# Side-chain swaps in a nanobody against a VapC toxin

A lone phenylalanine sits in a loop of the target, at a site built largely from leucine-rich helices. The target is a VapC family toxin from a type II toxin-antitoxin system of Pseudomonadota, and the binder is a nanobody. The structures and binding effects here may be plausible, but all are computed and none is measured.

Target sequence: MIGLDTNVLVRLLTADDENQLEAATRMMTPFEGIAHSFYINDMVLVELVWVLRRLYGFAREDCLLAIQALLNSDAYAFEDRARLAVILNLCKEQEHDFADAMIVFKNTAASCEYTATFDKAMSGLLYVKVI

Starting nanobody: QVQLQESGGGLVQAGDSLRLSCTTSGSNLPIFIMGWFRQAPGEEREFGASIRNNGKTNYADSVKGRFTISRDNAKNTVYLQMNSLKAEDTAVYYCAAKLLQFGLRADDYDYWGQGTQVTVSS

Numbering runs sequentially along each chain, not by an antibody scheme. Every swap is in the nanobody, and each candidate is built on and compared with the running best. That is initially the starting design, which has no reliable modelled placement on the target.

## 1. Positions 32 and 99

Swapping phenylalanine 32 to tyrosine in CDR1 and leucine 99 to valine in CDR3 gives a candidate that ranks lower. One swap adds a hydroxyl and the other shortens a hydrophobic side chain. Neither design docks convincingly, so contacts cannot explain the drop.

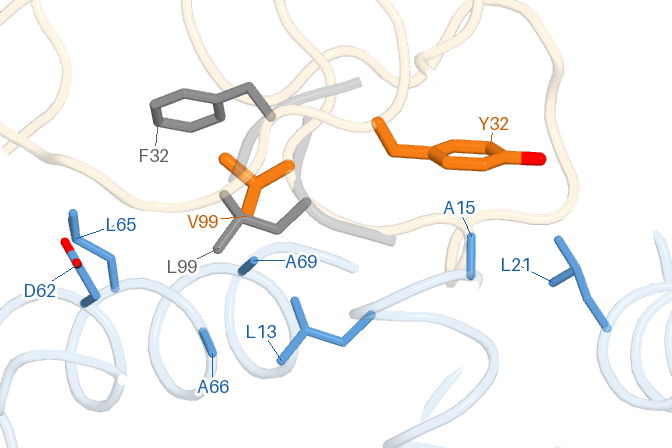
Leucine 99 to valine and phenylalanine 32 to tyrosine, with old side chains gray, new ones orange and target residues, including Leu13, Asp62 and Leu65, blue. Only one of the repeated predictions is pictured each time, with dashes for its possible hydrogen bonds; the text goes by what most predictions agree on, which may be fewer bonds.

## 2. Positions 53 and 54

With asparagine 53 to leucine and asparagine 54 to glutamine, both in CDR2, computed binding goes down. Position 53 loses its side-chain hydrogen-bonding groups, while position 54 carries its amide farther out. The placement stays uncertain, leaving the cause open.

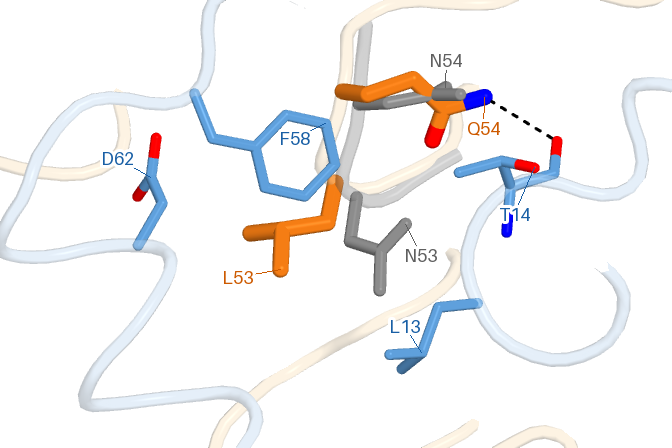
Asparagine 53 to leucine and asparagine 54 to glutamine near target Leu13, Thr14, Phe58 and Asp62, with the old binder overlaid on the new pose.

## 3. Position 99

Leucine 99 to isoleucine lowers predicted affinity. Isoleucine, like valine, branches next to the backbone, which may suit this CDR3 position poorly. There are still no dependable contacts to check that idea against.

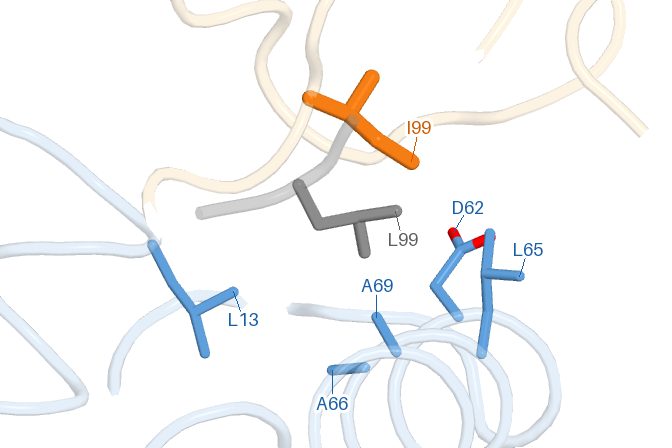
Leucine 99 to isoleucine, with target Leu13, Leu65, Ala66 and Ala69.

## 4. Position 107

The candidate carrying aspartate 107 to arginine ranks lower. This CDR3 swap reverses a charge and lengthens the side chain, but yields no trustworthy docking and no identifiable partner. The starting design remains the running best.

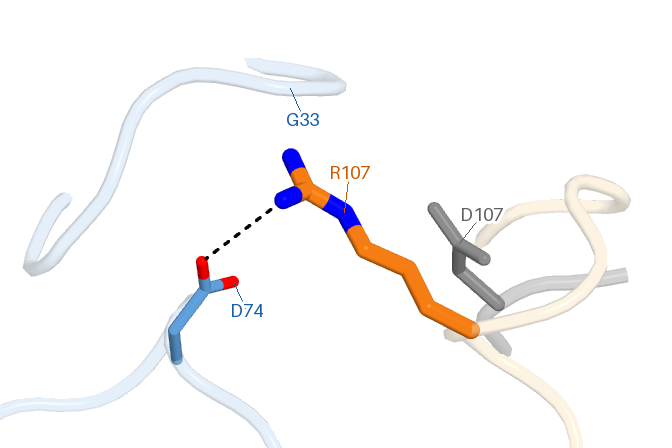
Aspartate 107 to arginine, with target Gly33 and Asp74.

## 5. Positions 102 and 107

When phenylalanine 102 to isoleucine accompanies aspartate 107 to arginine, predicted affinity is higher. A credible interface now appears. In CDR3, Ile102 rests against the target's helical Leu12, Thr25 and Met28, a largely nonpolar surface suited to an aliphatic side chain, and Arg107 forms a salt bridge with target Glu32.

Arginine alone ranks lower, so Ile102 makes the difference here, though it is untested without the arginine. Both swaps enter the running best.

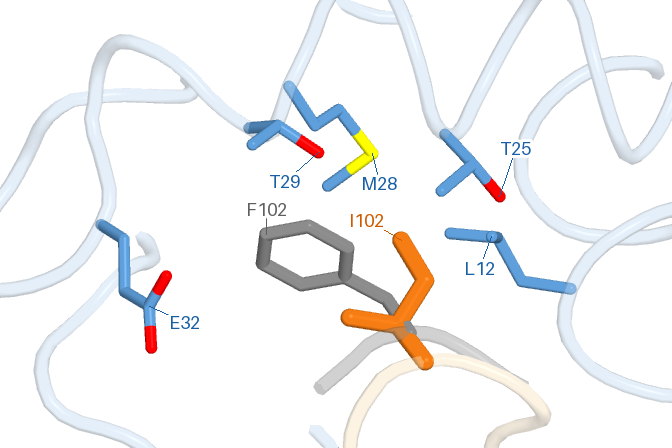
Phenylalanine 102 to isoleucine, with target Leu12, Thr25, Met28 and Glu32.

## 6. Position 99

Computed binding goes up with leucine 99 to methionine. The leucine lies against target Leu65, Ala66 and Ala69; methionine keeps Leu65 and Ala66 and trades Ala69 for Leu13. Binder Asp110 also comes to rest on target Asn72. A flexible, unbranched chain plausibly fits between these helices better than a branched one. Met99 is carried forward.

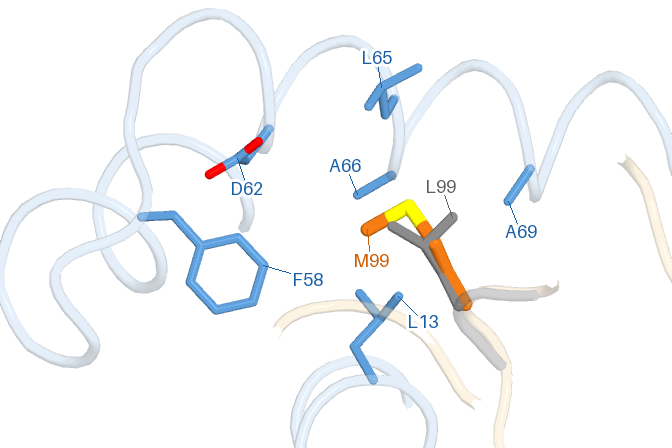
Leucine 99 to methionine, with target Leu13, Leu65, Ala66 and Ala69.

## 7. Positions 99 and 100

Methionine 99 to phenylalanine, together with leucine 100 to valine, ranks far lower. In the running best, these CDR3 neighbours cover a hydrophobic patch, with Leu100 touching target Leu12, Leu13, Ala69, Leu70 and Tyr76. The candidate no longer docks reliably. The rigid ring may crowd the patch, or valine may fall short of it; the pair does not distinguish these.

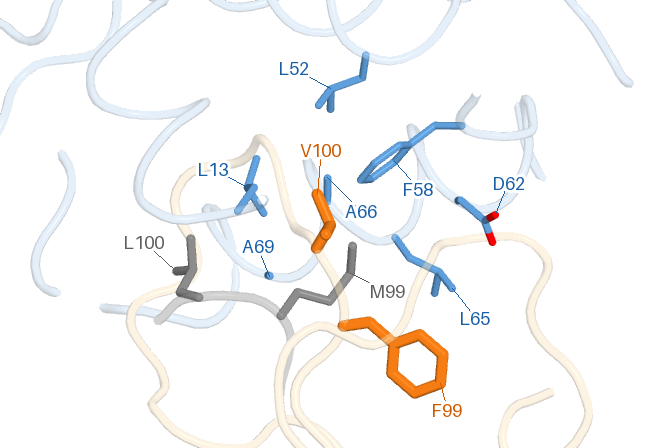
Methionine 99 to phenylalanine and leucine 100 to valine near target Leu13, Leu65 and Ala69, with the variant overlaid on the earlier pose.

## 8. Positions 100 and 101

Pairing leucine 100 to valine with glutamine 101 to tyrosine sends computed binding far down. Gln101, in CDR3, makes a backbone-to-backbone hydrogen bond with target Leu12 and lies against Leu12, Ala15 and Leu21. After the swaps, the placement is again uncertain. Val100 is a suspect, being shared with the previous candidate, but the bulky tyrosine could also be responsible.

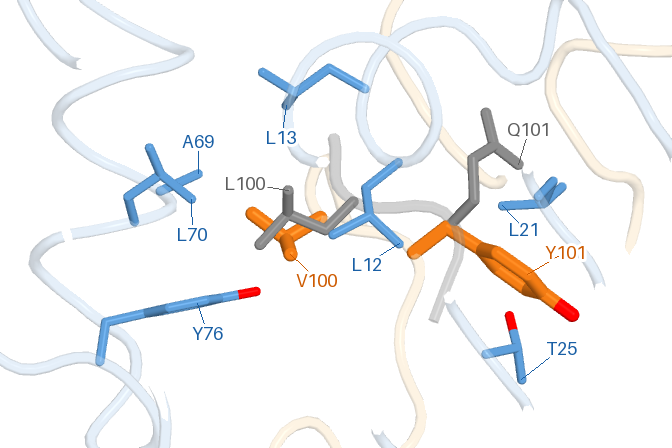
Leucine 100 to valine and glutamine 101 to tyrosine, with target Leu12, Leu13, Leu21 and Tyr76.

## 9. Positions 56 and 111

Predicted affinity is much lower after lysine 56 to histidine in CDR2 and tyrosine 111 to methionine in CDR3. Lys56 forms a salt bridge with target Glu18, whereas Tyr111 only grazes target Leu65 and Gln68. The candidate has no dependable placement. Histidine is shorter and mostly neutral, so losing the charge pair is a likely cause, though not an isolated one.

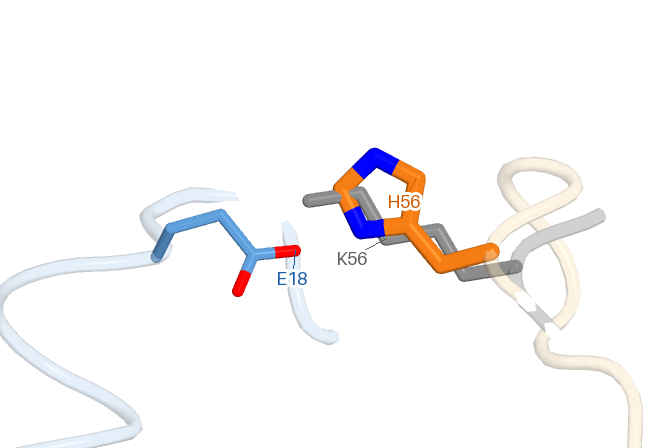
Lysine 56 to histidine, with target Glu18.

## 10. Positions 33 and 106

Isoleucine 33 to serine in CDR1, plus alanine 106 to glycine in CDR3, ranks far higher. Neither position makes lasting contact with the target, before or after. Elsewhere, binder Asn53 and Asn54 gain hydrogen bonds to the backbone of target Thr14 and Ala15, respectively. Met99 trades target Leu13 for Ala69, and Leu100 lets go of Ala69 and Leu70.

The smaller residues may let the loops settle differently, an indirect effect that cannot be assigned to either swap. Both join the running best.

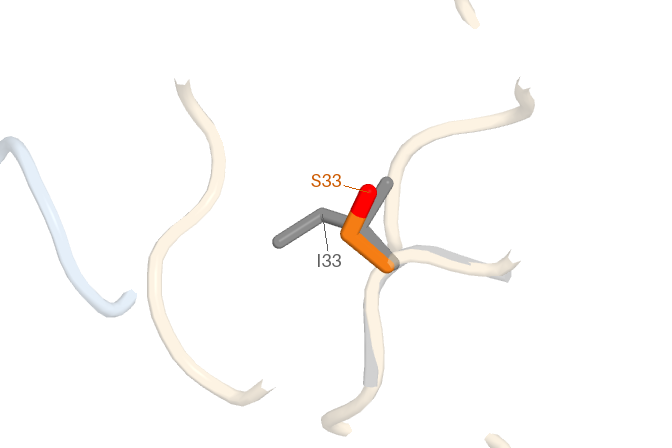
Isoleucine 33 to serine, with no target residue near enough to draw.

## 11. Positions 31, 52 and 100

With isoleucine 31 to valine, arginine 52 to glycine and leucine 100 to threonine, computed binding goes down. Val31 preserves CDR1's contact with target Phe58 and Asp62. Gly52 gives up a CDR2 salt bridge to target Glu18, and the small, polar Thr100 only brushes the target's Leu12 and Leu13, where leucine sits snugly.

Binder Asn54 also loses its hydrogen bond, and Gln101 its packing against target Leu12. The swaps at 52 and 100 look the likelier causes.

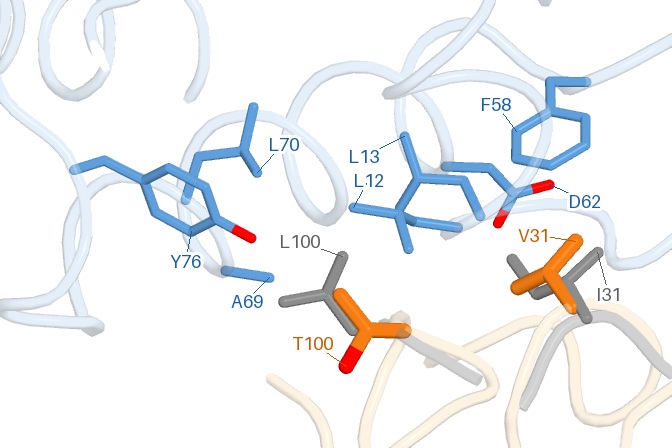
Isoleucine 31 to valine and leucine 100 to threonine, with target Leu12, Leu13, Phe58 and Asp62.

## 12. Positions 31 and 101

A candidate combining isoleucine 31 to asparagine with glutamine 101 to leucine ranks much lower. Asn31 stays on target Phe58 and hydrogen-bonds to Asp62. Leu101 keeps the backbone bond to target Leu12 but exchanges Leu13 and Thr14 for Leu21.

Binder Asn53 shifts its hydrogen bond from target Thr14 to Leu13, and the Arg105 salt bridge to target Glu32 disappears. The new polar contact apparently cannot offset this broader rearrangement.

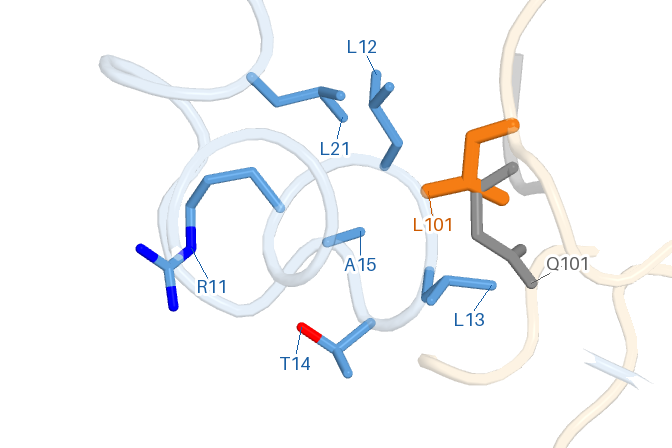
Glutamine 101 to leucine, with target Leu12, Leu13, Thr14, Ala15 and Leu21.

## 13. Positions 105 and 111

Arginine 105 to leucine and tyrosine 111 to glutamate, both in CDR3, leave predicted affinity far lower. Leucine cannot replace the salt bridge to target Glu32 and merely skims Ser73 and Ala75. Glu111 loses the tyrosine's faint contact with target Leu65.

Binder Val2 also leaves Leu65, and binder Asn54 and Asp110 lose hydrogen bonds. The missing charge pair may matter, but both candidates that replace Tyr111 fare badly, so that residue could contribute too.

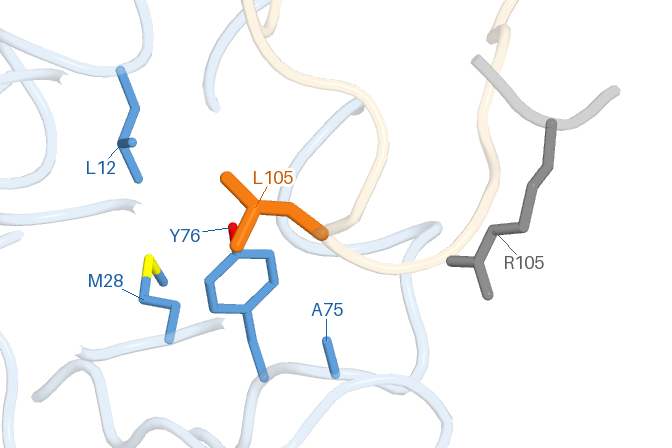
Arginine 105 to leucine near target Met28, Ala75 and Tyr76, with the old binder overlaid on the new pose.

## 14. Position 101

Computed binding drops sharply with glutamine 101 to asparagine alone. The shorter amide retains the backbone bond to target Leu12 and adds a side-chain hydrogen bond to that residue's backbone. Yet it stops packing against Leu12, Leu13 and Thr14, touching Ala15 and Leu21 instead. Binder Asn53 again shifts from target Thr14 to Leu13.

This resembles the Leu101 candidate. Glutamine's combination of length and a polar tip may be what seats it along this helix end.

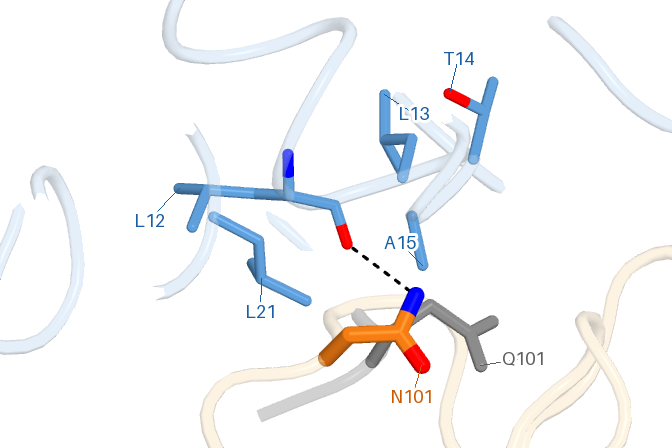
Glutamine 101 to asparagine, with target Leu12, Leu13, Thr14, Ala15 and Leu21.

## 15. Positions 31, 100 and 102

Together, isoleucine 31 to valine, leucine 100 to methionine and isoleucine 102 to phenylalanine raise predicted affinity. Val31 keeps target Phe58 and Asp62, and Met100 keeps Leu12 and Leu13. Phe102 stays on target Leu12 while moving from Leu21 to Thr25.

Binder Asn28 gains contact with target Leu65 and Arg107 regains its bridge to Glu32, although Gln101 packs less against Leu12. No single swap can take the credit, but the return of the original phenylalanine suggests that the preference at 102 depends on its surroundings. All three are carried forward.

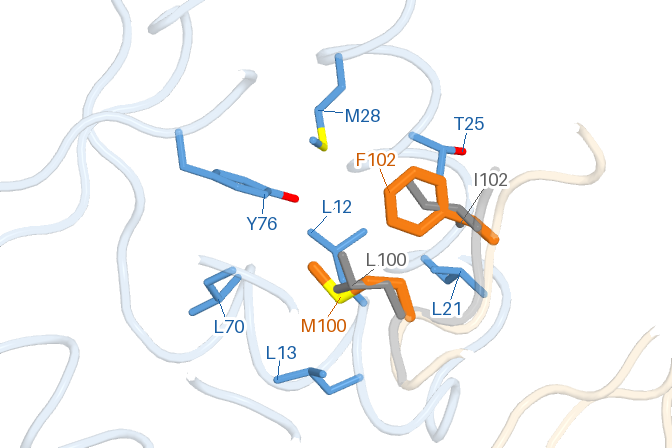
Leucine 100 to methionine and isoleucine 102 to phenylalanine, with target Leu12, Leu13, Leu21 and Thr25.

## 16. Position 32

On its own, phenylalanine 32 to tyrosine ranks far lower. Phe32 sits against target Leu65, while tyrosine makes only glancing contact with it and Asp62. Binder Val2 and Asn28 also leave Leu65, and Asp110 stops packing on target Asn72, though Met99 gains target Phe58. The hydroxyl probably disturbs the close, nonpolar fit around Leu65.

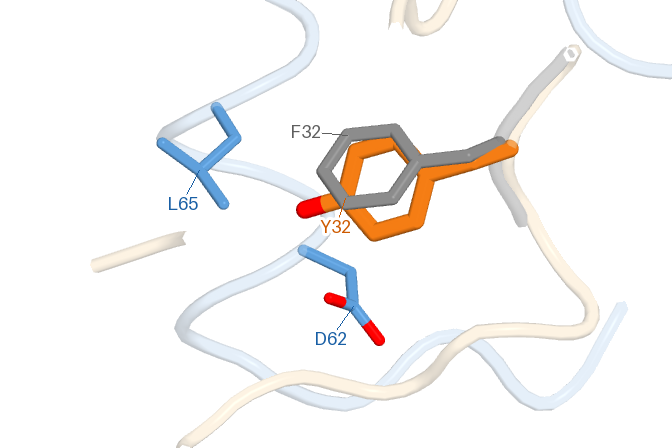
Phenylalanine 32 to tyrosine, with target Asp62 and Leu65.

## The overall best and what the target favors

Candidate 15 is the overall best, ranking far higher than the start and with a confidently predicted interface. It differs from the start at Val31, Ser33, Met99, Met100, Gly106 and Arg107.

Final nanobody: QVQLQESGGGLVQAGDSLRLSCTTSGSNLPVFSMGWFRQAPGEEREFGASIRNNGKTNYADSVKGRFTISRDNAKNTVYLQMNSLKAEDTAVYYCAAKMMQFGLRGRDYDYWGQGTQVTVSS

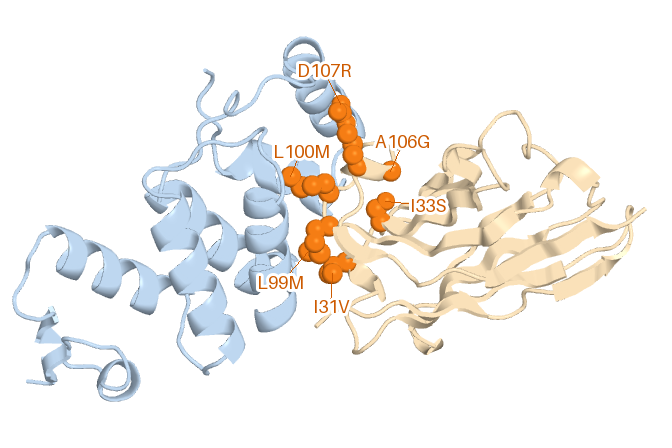
The final complex, with the target pale blue, the binder pale orange and side chains that differ from the start as orange spheres.

The predictions favor a hydrophobic CDR3 core: flexible methionine at 99 against target Leu65, Ala66 and Ala69, methionine or leucine at 100 against Leu12 and Leu13, and phenylalanine or isoleucine at 102 against Leu12. Glutamine is preferred at 101, where the backbone pairs with target Leu12. In CDR1, they favor valine or isoleucine at 31 against target Phe58, and phenylalanine at 32 against Leu65.

Around that core, the favored designs pair binder Arg52 and Lys56 with target Glu18, and Arg105 and Arg107 with Glu32. Binder Asn28, Asn53 and Asp110 supply hydrogen bonds to target Asp62, Thr14 and Asn72, respectively. Small residues at 33 and 106 appear to help as a pair without touching the target.

The clearest swaps to avoid, each tested alone, are tyrosine at 32, asparagine at 101 and, in the starting design, isoleucine at 99. On evidence from combined swaps, the predictions also disfavor shortening position 100, replacing Tyr111 or removing the positive charges that face the target's glutamates.